# A nanobody against a YbjN domain protein

The target, a YbjN domain-containing protein from Mycobacteriales: MSETTTAEELQARAGACLERYDVPVQVEDGGLGFQYDGALCSLRGVNLAPGLDVLTLTCVLAWDRPLKPQLHKRVAERNAGLQFGSITVIGHDKQADVILRYTFPAAGLDDEALATMLLLVLSGAGRARQGLLP

The starting nanobody (VHH): QVQLQESGGGLVQAGGSLRLSCAASGSTSRIVKMGWYRQAPGKEREQVAGINMDGDTDYADSVKGRFTISRDNDTVYLQMNSLKPEDTAVYYCAAAEYDLIRLRIDKTYWGQGTQVTVSS

Predicted complex (target, then binder):
Amino acid sequence: MSETTTAEELQARAGACLERYDVPVQVEDGGLGFQYDGALCSLRGVNLAPGLDVLTLTCVLAWDRPLKPQLHKRVAERNAGLQFGSITVIGHDKQADVILRYTFPAAGLDDEALATMLLLVLSGAGRARQGLLP
Amino acid sequence: QVQLQESGGGLVQAGGSLRLSCAASGSTSRIVKMGWYRQAPGKEREQVAGINMDGDTDYADSVKGRFTISRDNDTVYLQMNSLKPEDTAVYYCAAAEYDLIRLRIDKTYWGQGTQVTVSS
């Protein structure tokens, strides 16, 4: 692989922004892995079309929660207050994980704007996670 | 890849205490739960204690009130008090890795084990 795609370059820029703000990242098969305020996060650059590179952020806000109506209610309440992204309950057997996802075009953001956007989204994820703690 | 290094096992008299340690190293950003399992000769491996990233703990009924699991960054401890001969086993550290693409625990890493022997 002698060529780096524009989406990979965008992902690397985002990783550098996170590192600058003391969020260490690890390069992994599915993008960049890191933790933020206890949430388990992945960030990936994706080309959706010519000229359209986006960043996809996935944050696990909670895991191994009983899959009961109260969980869905708490998630709906957290979603109602969320500025960026959406929160989904992913069920497996009698338990569930709670996932925040947000995808946004970022190629045109300079490094300062990119860092600001990333921290705004992650801060929202952290607040949502706080509202889901037992 | 995640590597687990256990320490703290040994021989102790009944009623005594031991503290096991497990340090995780490598690519630990996806580890969502760590814990301890044990296996006595001729028996199946059983969960002893677990702790997730939120600090929530769970324990086997046979050790509740006697064992305490705790976490400091990538190191997990098991404080074992009021030890009994039936606690004699090899204790294994385990770490569960989350797959953010599949959105589930995909892999569990295991330590080599540390022997705990409780004499009567």

The site lies mainly on the target's strands, where hydrophobic L40, V60, W63 and I99 sit among charged residues such as E28, D64 and D97. Numbering runs sequentially along each chain and follows no antibody scheme. All structures and binding effects here are computed, so experiments might show otherwise.

## The binding loops around target L40 and W63

Q: What's the verdict on R30V in CDR1 with Y98R in CDR3?

A: Unfavourable, with far weaker predicted binding. Binder R30 forms a salt bridge with target E28, while Y98 rests on target L40 and V60 and hydrogen-bonds to D97. The candidate cannot be placed reliably on the target. Losing the salt bridge or putting a charge against hydrophobic residues could each be responsible.

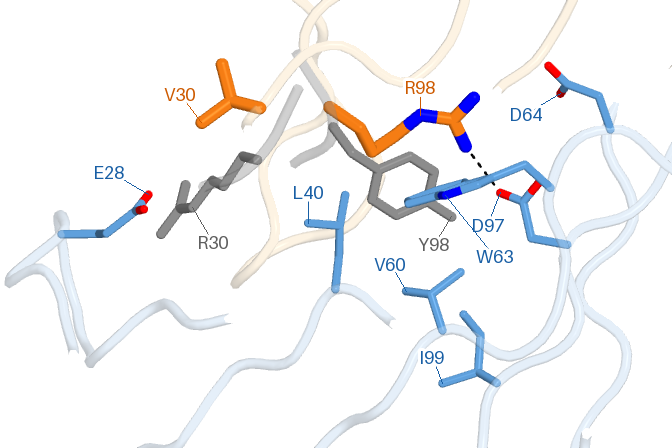
R30V and Y98R, with old side chains gray, new ones orange, and target residues including E28, L40, V60 and D97 blue. Only one of the repeated predictions is pictured each time, with dashes for its possible hydrogen bonds; the text follows the consensus of the predictions, so the two can differ.

Q: Suppose someone swaps in M53F in CDR2. Is that an upgrade?

A: Yes, a large predicted upgrade, and it enters the working design. Binder M53 lies against target G38 and W63, whereas F53 only grazes W63. The gain may come from how the loops settle: binder V32 and N52 gain hydrogen bonds to target W63, and binder K33 gains a salt bridge with target D64.

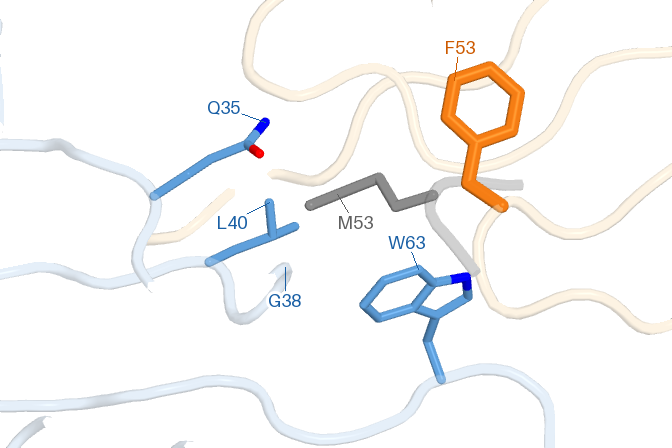
M53F beside target Q35, G38, L40 and W63.

Q: Should V32M in CDR1 and L103Q in CDR3 go into affinity maturation?

A: No; they are predicted to undermine binding severely. Binder V32 fits against target L40 and W63, and L103 brushes a largely hydrophobic patch including target V60, I90 and I99. No dependable binding arrangement emerges. Methionine may be too long, or glutamine too polar.

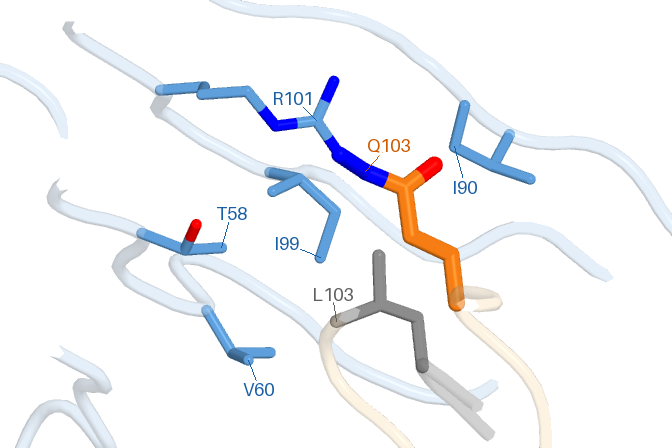
L103Q near target T58, V60, I90, I99 and R101.

Q: Would N52T in CDR2 be preferred over the working design?

A: No, the working design is expected to bind far better. Binder N52 hydrogen-bonds to target W63, including its backbone. With threonine, the nanobody's placement becomes uncertain, perhaps because the shorter, branched side chain cannot reach the same partners.

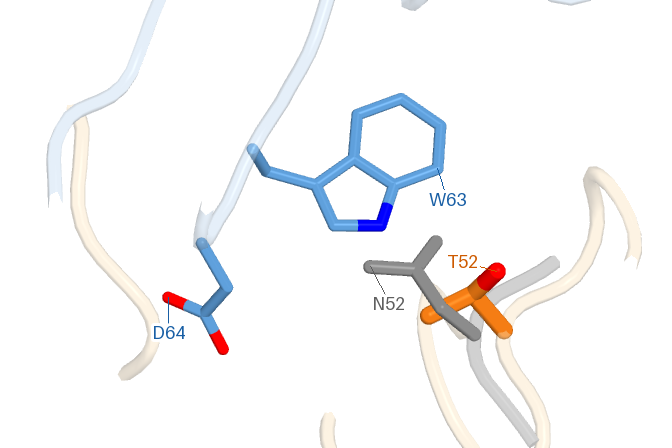
N52T laid onto the earlier design's pose, with target W63 and D64.

Q: Does V32R with L103I give better affinity than the working design has?

A: No, much poorer predicted affinity. No trustworthy complex shows what replaces binder V32's fit against target L40 and W63, or L103's light contacts. Both candidates that enlarge position 32 fare badly, which suggests limited room, but both also change 103.

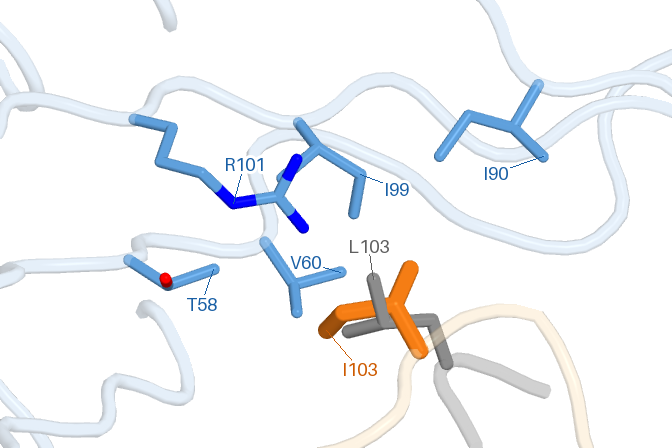
L103I near target T58, V60, I90, I99 and R101.

## CDR3 at target V60 and CDR2 at target R65

Q: What's the verdict on D54E in CDR2 with Y98W?

A: Strongly unfavourable for modelled binding. Binder D54 pairs with the positive charge of target R65, and Y98 nestles among target L40, V60, W63 and D97. The candidate has no convincing bound position. Glutamate preserves the charge, so tryptophan's bulk is the likelier cause, though it is not tested alone.

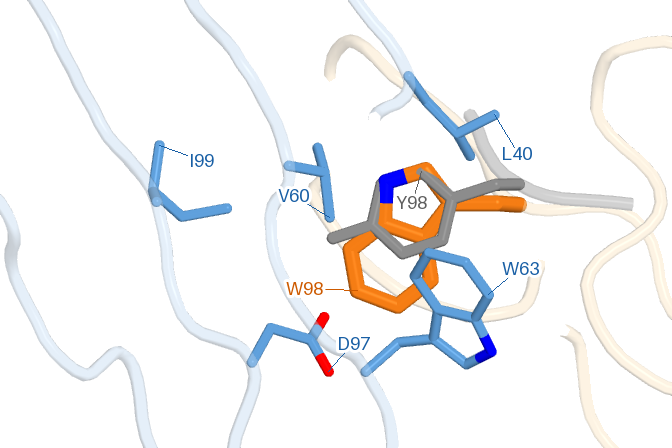
Y98W laid onto the earlier design's pose, with target L40, V60, W63 and D97.

Q: Suppose D54V and Y98F go in together. Is that an upgrade?

A: No, a steep predicted downgrade. Valine cannot keep the salt bridge to target R65, and phenylalanine lacks tyrosine's hydroxyl for bonding to target D97. The resulting complex is too uncertain to read, and this pair alone cannot show which loss matters.

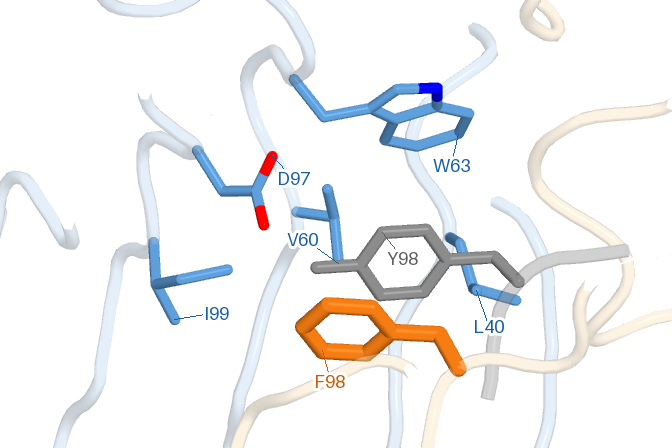
Y98F among target L40, V60, W63, D97 and I99.

Q: Should Y98G go into affinity maturation?

A: No; computed binding falls sharply. With the ring gone, binder position 98 retains only a faint touch on target W63. The nanobody shifts, making some new contacts but losing backbone hydrogen bonds with target Q35 and W63 and the salt bridge to target D64. The ring appears to hold the wider interface in place.

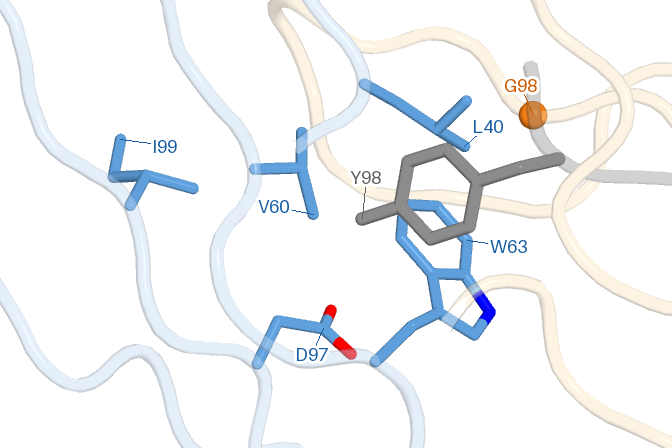
Y98G with target L40, V60, W63, D97 and I99.

## CDR1 and its neighbours, from target Q26 to R65

Q: Would S29G in CDR1 be preferred for engaging the target?

A: No; neither version is predicted to bind better, so serine stays. Both residues hydrogen-bond to target Q35 through the backbone, suggesting that the serine side chain adds little in this design.

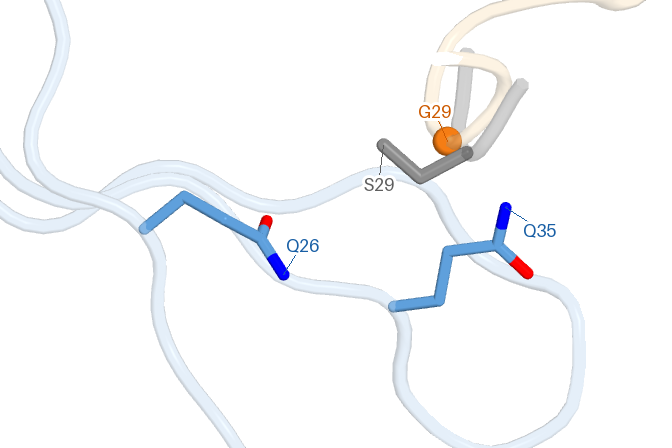
S29G beside target Q26 and Q35.

Q: Does S29F with D54E improve affinity over the working design?

A: No, predicted affinity is about equal, and the pair is not adopted. Binder F29 keeps the backbone bond and spreads across target Q26, E28, G33 and F34. Binder E54 retains the salt bridge to target R65 and adds contacts with target A62 and W63, while binder N52 loses its packing against W63. The added contacts do not explain the flat result, though gains and costs may cancel.

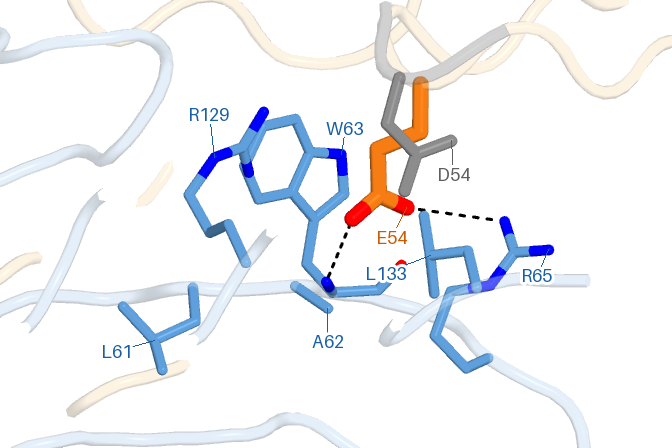
D54E near target A62, W63, R65, R129 and L133.

Q: What's the verdict on K33N in CDR1?

A: Unfavourable, with weaker binding expected. Binder K33 forms a salt bridge with target D64, whereas N33 hydrogen-bonds to target W63 and D64. A neutral amide seems an inadequate replacement for a positive charge beside this aspartate.

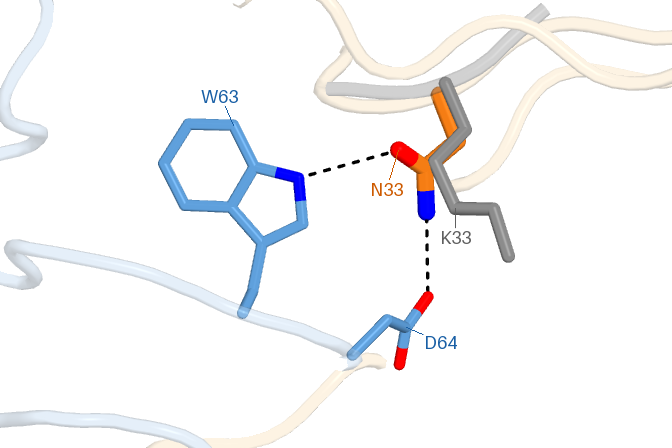
K33N beside target W63 and D64.

Q: Suppose S29F is paired with D99N in CDR3. Is that an upgrade?

A: Yes, predicted binding improves, and both substitutions join the working design. Beyond serine's backbone bond, binder F29 covers target Q26, E28, G33, F34 and L40. Binder position 99 makes no lasting target contact before or after, although removing its negative charge might help near an acidic surface. Neither substitution is tested alone, so the credit belongs to the pair.

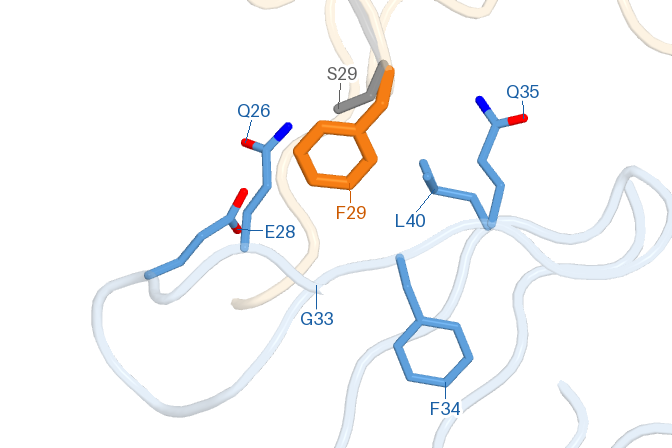
S29F with target Q26, E28, G33, F34, Q35 and L40.

## CDR3 and CDR1 around target L40

Q: Should Y98R and L100Q, both in CDR3, go into affinity maturation?

A: No; they badly undermine modelled binding. Binder Y98 sits against target L40, V60 and W63, and L100 lies along target L40, C41 and S42. The candidate finds no reliable fit, plausibly because charged and polar side chains suit this surface poorly.

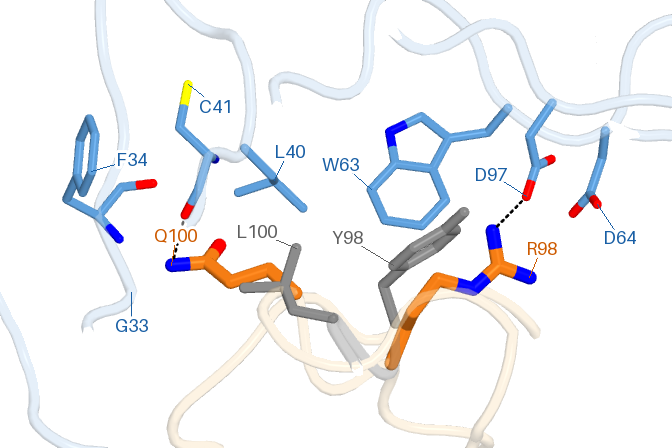
Y98R and L100Q near target L40, C41, W63 and D97.

Q: Would Y98F on its own be preferred over the working design?

A: Yes, it is predicted to bind better and is carried forward. Binder F98 stays against target V60 and W63 but gives up target L40 and the hydrogen bond to D97. Binder F53 now meets target L40 and W63, and N52 bonds to target D64, although binder F29 and V32 lose backbone hydrogen bonds. The hydroxyl looks dispensable here, so the earlier result for D54V with Y98F probably reflects D54V or the different background.

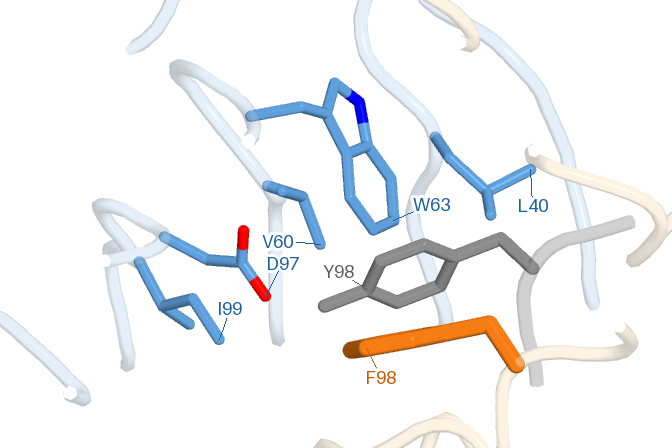
Y98F beside target L40, V60, W63, D97 and I99.

Q: Does F29Y in CDR1 give better affinity than the working design has?

A: No, poorer predicted affinity, so phenylalanine stays. Binder Y29 keeps the ring's contacts and adds hydrogen bonds to target E28 and, through the backbone, Q35. Some other CDR1 contacts return, but binder F53 leaves target L40 and W63, and N52 loses its bond to target D64. Those CDR2 losses may outweigh the gains.

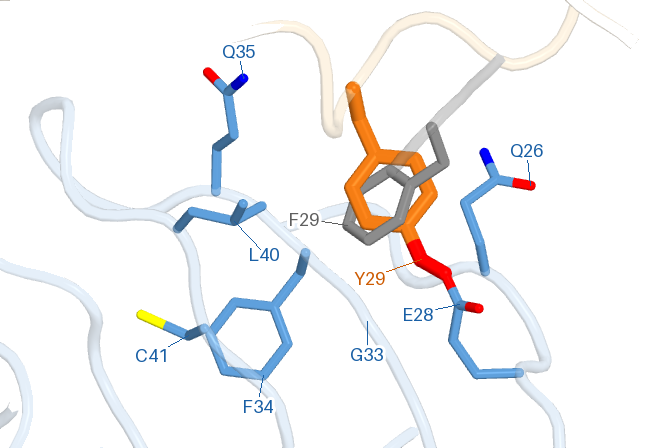
F29Y with target Q26, E28, G33, F34, Q35 and L40.

## The whole interface

The best design carries S29F, M53F, Y98F and D99N, and is predicted to bind far better than the starting nanobody, with a confidently modelled interface.

Its sequence: QVQLQESGGGLVQAGGSLRLSCAASGSTFRIVKMGWYRQAPGKEREQVAGINFDGDTDYADSVKGRFTISRDNDTVYLQMNSLKPEDTAVYYCAAAEFNLIRLRIDKTYWGQGTQVTVSS

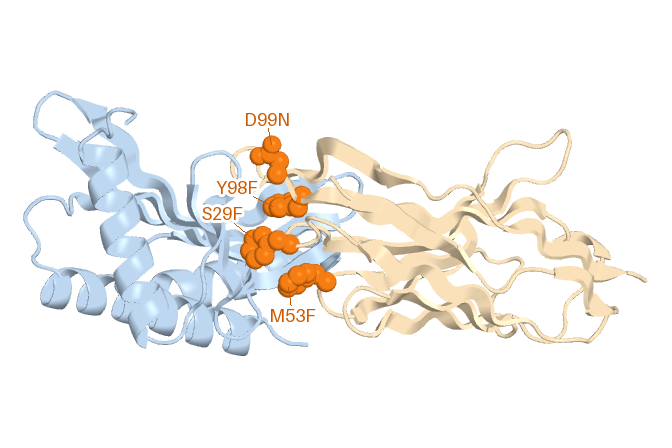
The final complex, with the target pale blue, the binder pale orange and side chains that differ from the start as orange spheres.

The predictions favour phenylalanine at three binder positions: 98 against target V60 and W63, 53 against target L40 and W63, and 29 (alongside binder N99) across the surface around target G33 and F34. Binder V32, L100 and L103 supply further nonpolar contact, though they are only ever changed in pairs.

Around this core, the predictions favour keeping binder N52 and K33, with a positive R30 facing target E28 and an acidic residue at 54 near target R65 and R129. They disfavour removing the ring at 98 or adding a hydroxyl to the ring at 29. Paired substitutions also caution against arginine or tryptophan at 98, longer side chains at 32, and glutamine in place of the CDR3 leucines.